Design review of a nanobody against a DUF7344 protein

The target is a DUF7344 domain-containing protein from Natronolimnobius baerhuensis, and the sequence shown may be a single domain of it. The site is mostly helical, with hydrophobic side chains and histidines set among acidic residues and arginines.

Target sequence: MTEVDTVDMVFEALADHRRRELCAYLASKSDTVEITAILSHFEQRQSTTPDGGHPRARFKIELHHVHLPLLDDADIVEYTPQSKQISPDRHFDVAEALLETTTEQELIAR

Starting nanobody: QVQLVESGGGLVQVGGSLRLSCVVSGSISRFLLIGWYRQAPGKRREMVADIYASGSTDYAGSVKGRFTISRDNAKKTSYLQMNNVKPEDTGVYYCRLLGYREYWGQGTQVTVSS

Backbone model:
Amino acid sequence: MTEVDTVDMVFEALADHRRRELCAYLASKSDTVEITAILSHFEQRQSTTPDGGHPRARFKIELHHVHLPLLDDADIVEYTPQSKQISPDRHFDVAEALLETTTEQELIAR
Amino acid sequence: QVQLVESGGGLVQVGGSLRLSCVVSGSISRFLLIGWYRQAPGKRREMVADIYASGSTDYAGSVKGRFTISRDNAKKTSYLQMNNVKPEDTGVYYCRLLGYREYWGQGTQVTVSS
Repeated sequence: MTEVDTVDMVFEALADHRRRELCAYLASKSDTVEITAILSHFEQRQSTTPDGGHPRARFKIELHHVHLPLLDDADIVEYTPQSKQISPDRHFDVAEALLETTTEQELIAR
Repeated sequence: QVQLVESGGGLVQVGGSLRLSCVVSGSISRFLLIGWYRQAPGKRREMVADIYASGSTDYAGSVKGRFTISRDNAKKTSYLQMNNVKPEDTGVYYCRLLGYREYWGQGTQVTVSS
């Protein structure tokens, strides 16, 4: 895989605000986290009014079936369902760099 | 780029059957979640059924055993087979696609008449 393909893959994997928030959370921990820690983090930041009911149970399902697999496919995180653990993988530094650039640009706020 | 178009809604009698279709234009991720949600007047939009890339499914308790979700990846289509429909199944049914991004269809009306 070329570096261009890697950057494109990471951009696509970060095209969802929940995956960006997940990566930002992982960066703040600098270590392996459990899926339950991620769920608790999102509950605290969401102020309990997410996209319409069943926030923890619904998000846990989507995290397991969609978000973590997509981040894992891009080698941003390592996730195995039986361990329920998530850790940074070989492209995490690319993802972190892109997140820092995005947060420095308030294009939408304009 | 990605669009979801629901079809198959309409009027159906209690105890009858109806099949909804959701056609997806654009790329499909291998970890794609396709789901059906519904909203009755004055109520929150609620999950009805999900089908994951693995082929496994999940259902709301109120529809389990009566509704079946399926997907045809070659046609980029999800189906919701609604059997033994009840008055409480009345509402607007929305197709949802969750992958790299989240997409919703425009909705199709299902009305169950007695």

All structures and binding changes described here come from computational prediction, and none was measured in the lab. Numbering runs sequentially along each chain and follows no antibody scheme.

In the starting model, the binder's CDR1 meets target Val66 and Asp73, while CDR2 meets target Arg58, Ile61 and His65. CDR3 reaches from target Glu12, Ala13 and Arg19 across to Glu62, Val66, His67 and Leu70. Each step is made on, and compared with, the working design, meaning the best so far. Substitutions are carried forward only where stated.

1. Tyr100→Lys replaces a CDR3 ring that rests against target Glu12, Ala13 and Leu70, on a residue whose backbone hydrogen-bonds to target Arg19. The calculation disfavors it. The variant cannot be placed reliably, and a likely reason is that a slender, charged lysine covers this partly hydrophobic surface poorly.

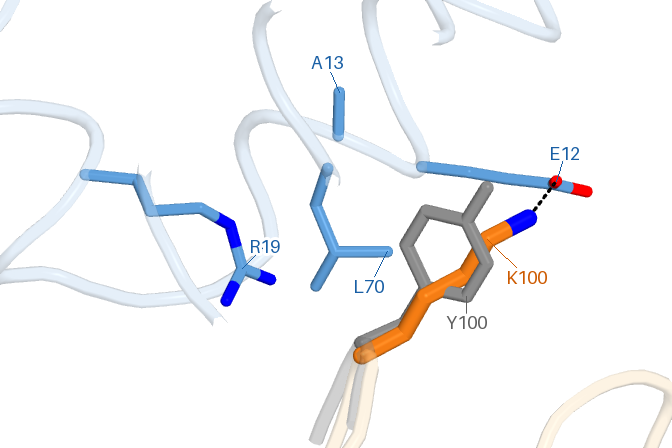
Tyr100→Lys, with the old side chain gray, the new one orange, and target Glu12, Ala13, Arg19 and Leu70 blue. Each close-up shows one of several predicted models, with close polar atoms joined by dashes; the description keeps to bonds found in a majority of the models.

2. Asp50→Tyr + Gly99→Asp alters a CDR2 residue salt-bridged to target Arg58 and a CDR3 glycine whose backbone hydrogen-bonds to target Arg19. The pair is strongly disfavored. No dependable complex emerges. Either new side chain might crowd the interface, and their effects cannot be separated.

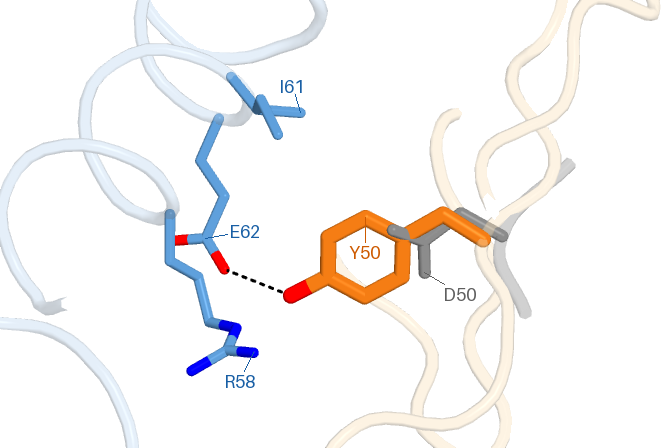
Asp50→Tyr beside target Arg58, Ile61 and Glu62.

3. Gly99→Gln + Tyr100→Trp enlarges neighboring CDR3 residues that both hydrogen-bond to target Arg19 through the backbone. The calculation disfavors this by a wide margin. The binding geometry is uncertain, but a side chain at 99 or a bigger ring at 100 could shift the loop.

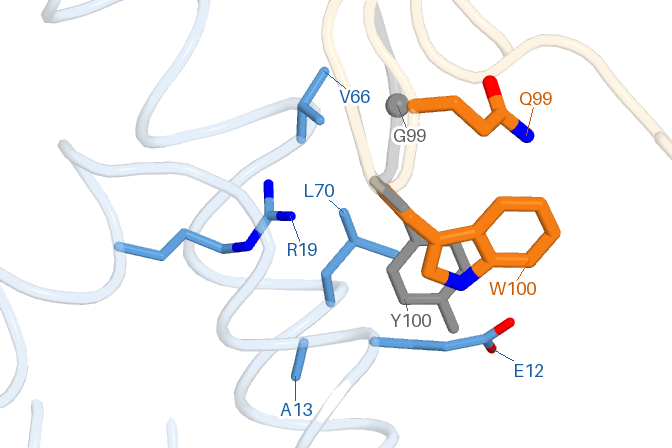
Gly99→Gln + Tyr100→Trp with target Glu12, Ala13, Arg19, Val66 and Leu70.

4. Leu33→Val + Tyr100→Leu shortens the CDR1 side chain touching target Val66 and removes the ring lying on target Glu12, Ala13 and Leu70. This step is heavily disfavored. The model gives no trustworthy arrangement. Both replacements are hydrophobic, which suggests that reach or shape also matters at one or both positions.

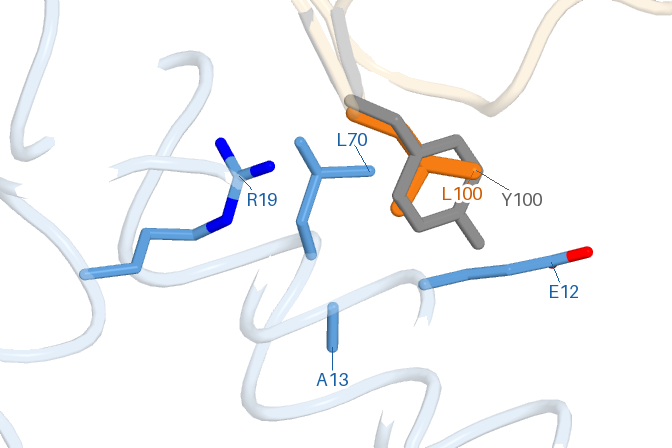
Tyr100→Leu among target Glu12, Ala13, Arg19 and Leu70.

5. Asp58→Pro + Leu98→Phe changes a CDR2 residue that grazes target Ile61 and a CDR3 leucine seated against target Glu62, Val66 and His67. The calculation strongly disfavors the combination. New contacts cannot be assigned with confidence. Proline may distort the CDR2 backbone, or phenylalanine may be too bulky for the leucine's seat.

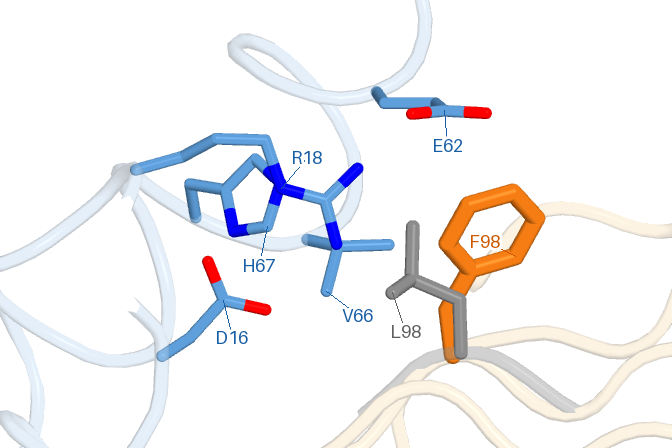
Leu98→Phe, overlaid on the earlier design's pose, near target Glu62, Val66 and His67.

6. Arg30→Lys + Tyr52→Phe exchanges the CDR1 residue salt-bridged to target Asp73 and takes the hydroxyl off a CDR2 ring touching target Ile61 and His65. The calculation favors it, and both substitutions enter the working design. Lys30 keeps the salt bridge and adds contact with target Leu70, while Phe52 keeps the ring's partners. The gain could come from the added packing, a less polar ring, or both.

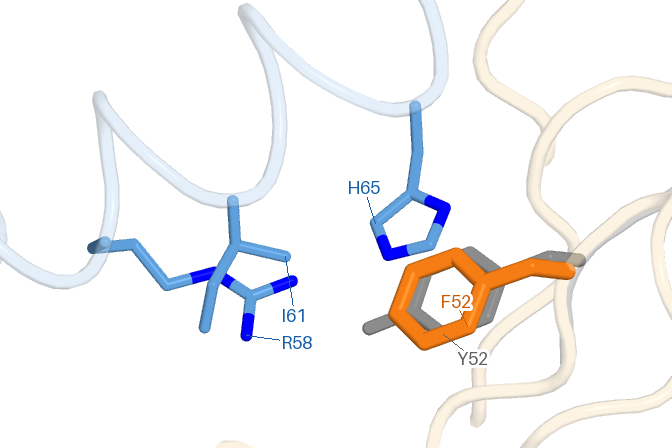
Tyr52→Phe beside target Arg58, Ile61 and His65.

7. Phe52→Leu + Gly99→Pro replaces the ring on target Ile61 and His65, along with a glycine that now only brushes target Arg19, Val66 and Leu70. The result is strongly disfavored. The binder has no reliable placement. Proline restricts the backbone far more than glycine and may reshape CDR3, although this step does not isolate it.

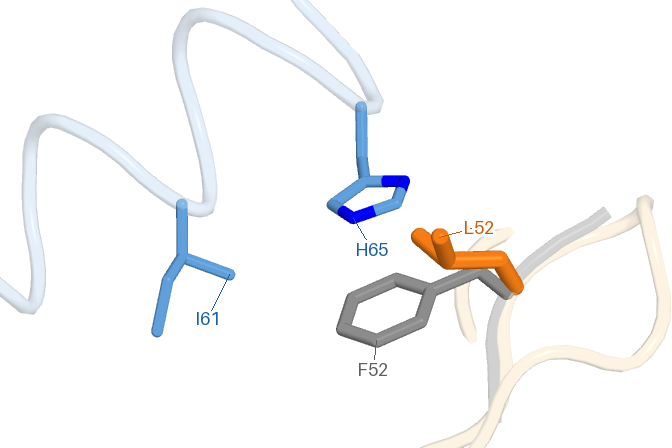
Phe52→Leu, overlaid on the earlier design's pose, with target Ile61 and His65.

8. Phe52→Met + Asp58→Tyr replaces the same ring and the aspartate that grazes target Ile61. This pair is favored by the calculation and carried forward. Met52 still touches target Ile61 and His65, while Tyr58 lies against that isoleucine and hydrogen-bonds to the histidine. Elsewhere, binder Leu98 regains contact with target His67, binder Glu102 forms a salt bridge with target Arg18, and binder Asp50 loses its bridge to target Arg58. Fuller coverage by CDR2 plausibly helps, but neither substitution can take sole credit.

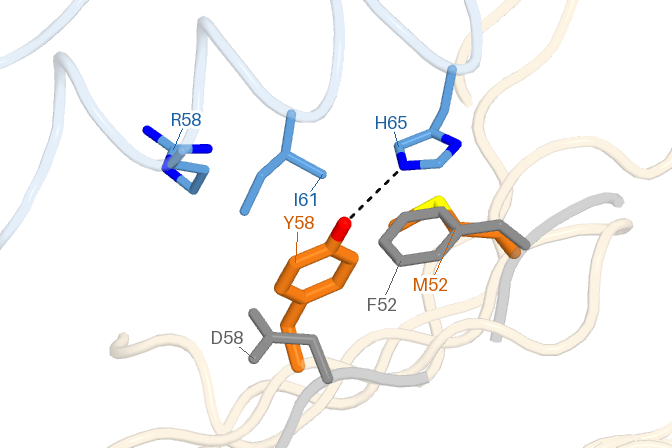
Phe52→Met + Asp58→Tyr facing target Arg58, Ile61 and His65.

9. Met52→Phe + Tyr100→Met restores a ring beside target Ile61 and His65 and removes the one on target Glu12, Ala13 and Leu70. The calculation disfavors the exchange. Phe52 keeps the same partners, and Met100 keeps the backbone bond but loses target Ala13. Binder Leu33 leaves target Val66 and binder Tyr58 loses its hydrogen bond. These losses may outweigh the return of the salt bridge from binder Asp50.

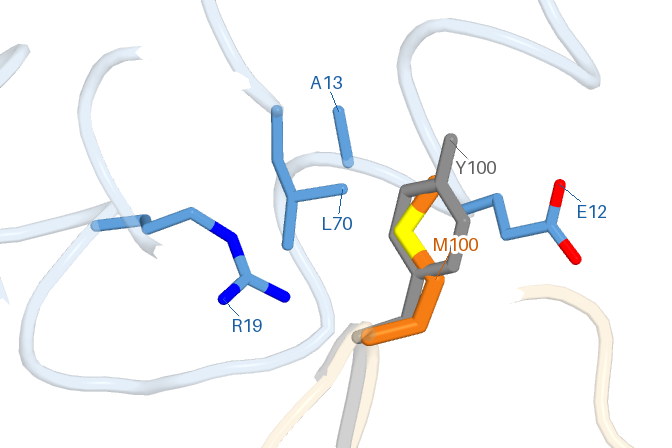
Tyr100→Met with target Glu12, Ala13, Arg19 and Leu70.

10. Leu98→Pro acts alone on the leucine seated against target Glu62, Val66 and His67. It is strongly disfavored. No credible complex is predicted. Proline probably gives up the leucine's packing while constraining the backbone just ahead of the stretch that meets target Arg19.

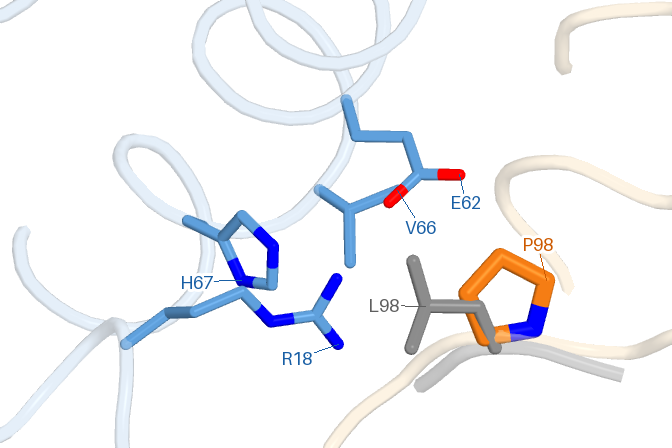
Leu98→Pro near target Arg18, Glu62, Val66 and His67.

11. Arg96→His + Arg101→Lys changes two CDR3 arginines. The first forms a salt bridge with target Glu62 while sitting near the like charge of target Arg18, and the second touches target Ala15. The calculation disfavors this step. His96 hydrogen-bonds to target Arg58, which also gains contacts with binder Tyr37 and Asp50, while Lys101 finds no lasting partner. Easing the repulsion apparently does not repay the lost arginine contacts.

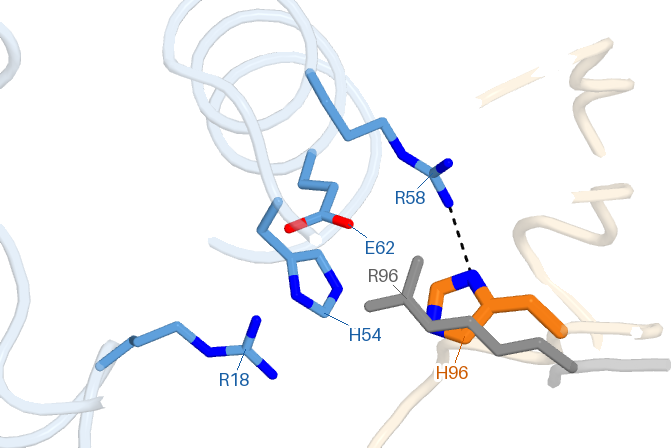
Arg96→His among target Arg18, His54, Arg58 and Glu62.

12. Lys30→Val + Met52→Leu replaces the lysine that meets target Leu70 and Asp73 and the methionine on target Ile61 and His65. The calculation is essentially indifferent, so the working design stands. Val30 makes no persistent contact, Leu52 retains only target His65, and binder Tyr58 loses its hydrogen bond. The contacts do not explain why these losses cost so little.

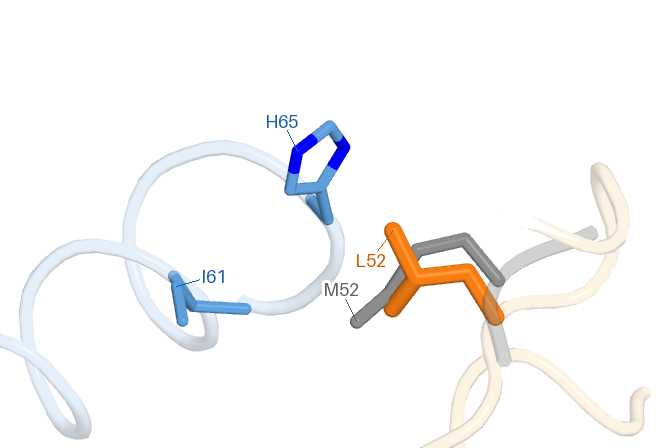
Met52→Leu beside target Ile61 and His65.

13. Tyr58→His + Arg96→Gly shrinks the ring that engages target Ile61 and His65 and deletes the side chain paired with target Glu62. The calculation heavily disfavors the variant. Its position on the target is unresolved. The missing salt bridge, a looser CDR3 and a smaller CDR2 ring could each contribute.

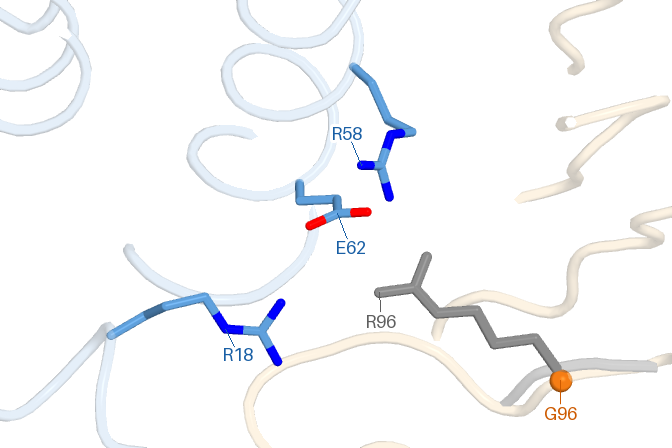
Arg96→Gly, overlaid on the earlier design's pose, with target Arg18, Arg58 and Glu62.

14. Leu33→Arg + Tyr58→Met puts a charge where leucine touches target Val66 and removes the ring that engages target Ile61 and His65. This is strongly disfavored. The model settles on no dependable geometry. A long, charged arginine probably suits the valine poorly, and methionine lacks tyrosine's hydrogen-bonding hydroxyl.

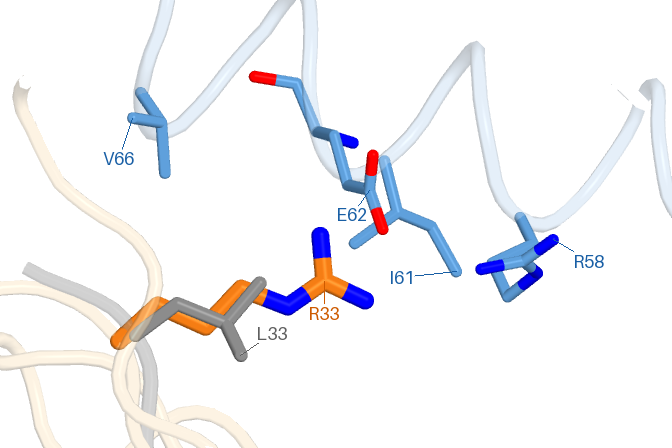
Leu33→Arg, overlaid on the earlier design's pose, near target Arg58, Ile61, Glu62 and Val66.

15. Leu33→Gln + Arg96→Tyr replaces the leucine on target Val66 and the arginine paired with target Glu62. The calculation disfavors the pair. Both new side chains only skim the target, although binder Tyr37 in the framework gains contact with target Arg58. Weaker hydrophobic packing and the lost charge pair are both plausible causes.

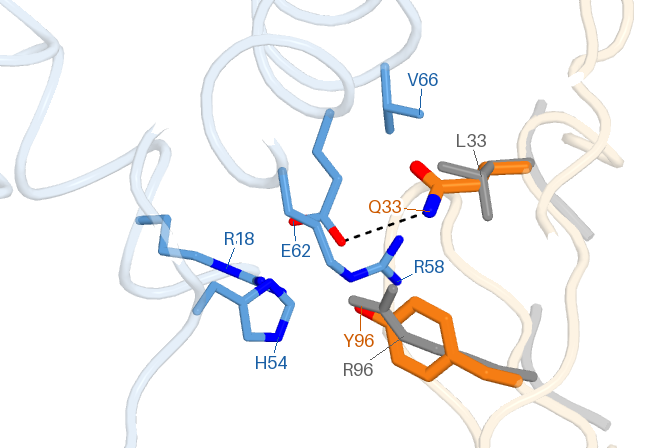
Leu33→Gln + Arg96→Tyr with target Arg18, Arg58, Glu62 and Val66.

16. Tyr58→Leu + Tyr100→Trp changes one tyrosine at target Ile61 and His65 and another at target Glu12, Ala13 and Leu70. It is disfavored by a large margin. Trp100 preserves the tyrosine's contacts and binder Asp50 recovers its salt bridge, but Leu58 only brushes target Arg58 and Ile61 and offers no hydrogen bond. That points toward binder position 58, without ruling out a cost from tryptophan.

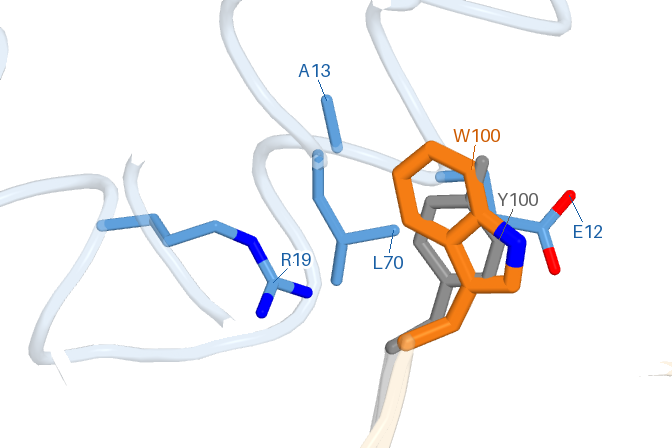
Tyr100→Trp among target Glu12, Ala13, Arg19 and Leu70.

17. Leu33→Trp, made alone, enlarges the side chain touching target Val66. The calculation strongly disfavors it. The variant cannot be positioned with any certainty. Since tryptophan is also largely hydrophobic, its size and shape are the likely problem.

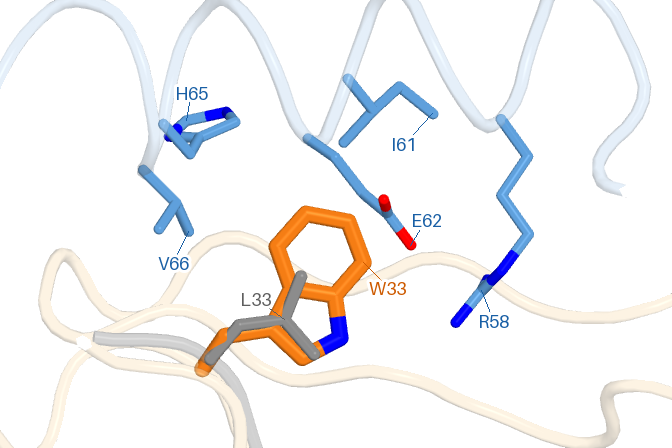
Leu33→Trp beside target Arg58, Ile61, Glu62, His65 and Val66.

18. Gly99→Arg + Tyr100→Arg places positive charges on the residues whose backbone hydrogen-bonds to target Arg19. This step is heavily disfavored by the calculation. No reliable interface is available to inspect. Repulsion from that target arginine may compound the loss of a compact glycine and an aromatic ring.

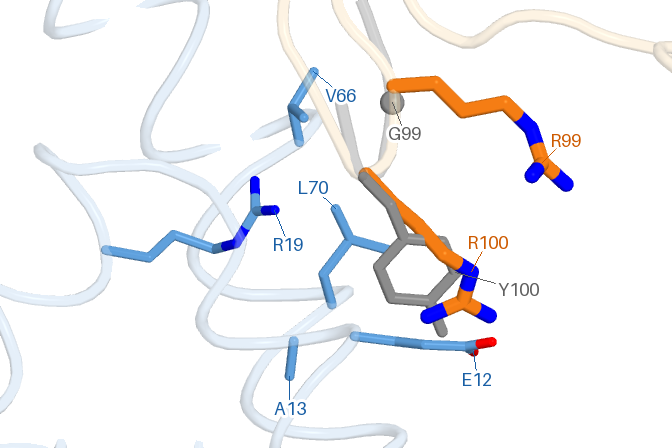
Gly99→Arg + Tyr100→Arg with target Glu12, Ala13, Arg19, Val66 and Leu70.

19. Leu32→Tyr, made alone, enlarges a CDR1 side chain lying against target Val66 and Leu70. The calculation favors it, and it joins the working design. Tyr32 itself only grazes target His65 and Val66, but the neighboring binder Phe31 now settles against target Pro69, Leu70 and Asp73. The benefit therefore seems indirect, perhaps through a rearrangement of CDR1.

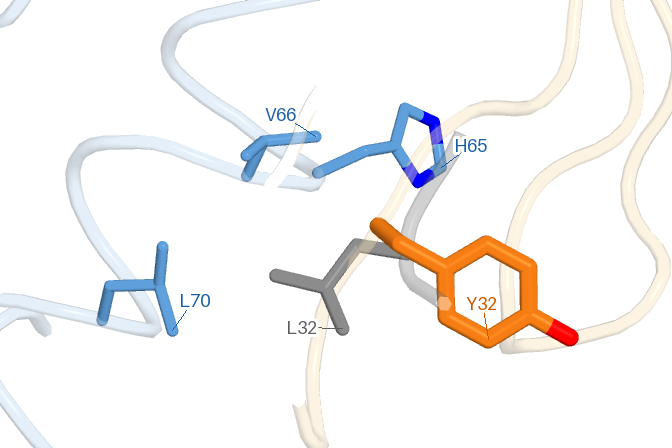
Leu32→Tyr near target His65, Val66 and Leu70.

The best design overall is the one from step 19, carrying Arg30→Lys + Leu32→Tyr + Tyr52→Met + Asp58→Tyr. The calculation strongly favors it over the starting nanobody and predicts its interface with confidence.

Final sequence: QVQLVESGGGLVQVGGSLRLSCVVSGSISKFYLIGWYRQAPGKRREMVADIMASGSTYYAGSVKGRFTISRDNAKKTSYLQMNNVKPEDTGVYYCRLLGYREYWGQGTQVTVSS

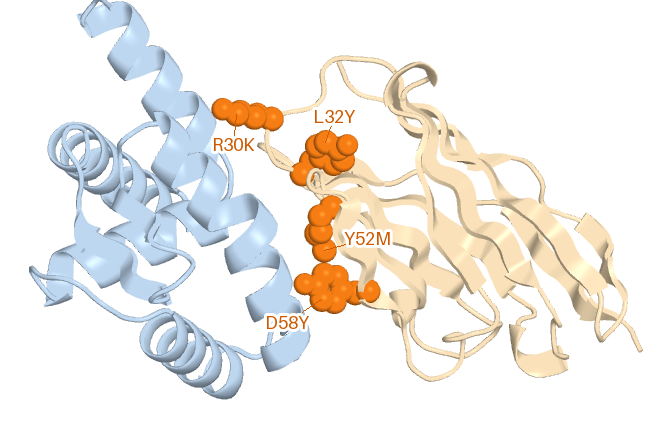
The whole final complex, with the target pale blue, the binder pale orange and the side chains that differ from the start as orange spheres.

The predictions favor a binder that keeps this CDR3 intact, since every step that alters it is disfavored. Binder Arg96 supplies a positive charge for target Glu62, and binder Leu98 fits an aliphatic side chain against target Val66 and His67. Binder Gly99 and Tyr100 present their backbone to target Arg19, with the ring covering target Glu12, Ala13 and Leu70. Binder Arg101 and Glu102 meet target Ala15 and Arg18, respectively. Within this loop only positions 98 and 100 are changed alone, so the evidence for the others is less direct.

The predicted gains lie in the other loops. Target Ile61 and His65 are best served by a hydrophobic residue at binder position 52, here methionine, together with a tyrosine at 58 that both packs and hydrogen-bonds. In CDR1, the calculation prefers a medium-sized hydrophobic leucine at 33 and a tyrosine at 32, which appears to bring binder Phe31 onto the target. The salt bridges from binder positions 30 and 50 look more dispensable, as each is lost in a step with no net penalty.

The predictions argue against proline in the contacting stretch of CDR3, lysine at binder position 100 and tryptophan at 33. With the caution that paired substitutions require, they also discourage any side chain at binder position 99, a shorter or polar residue at 33, and giving up Arg96 or Tyr58.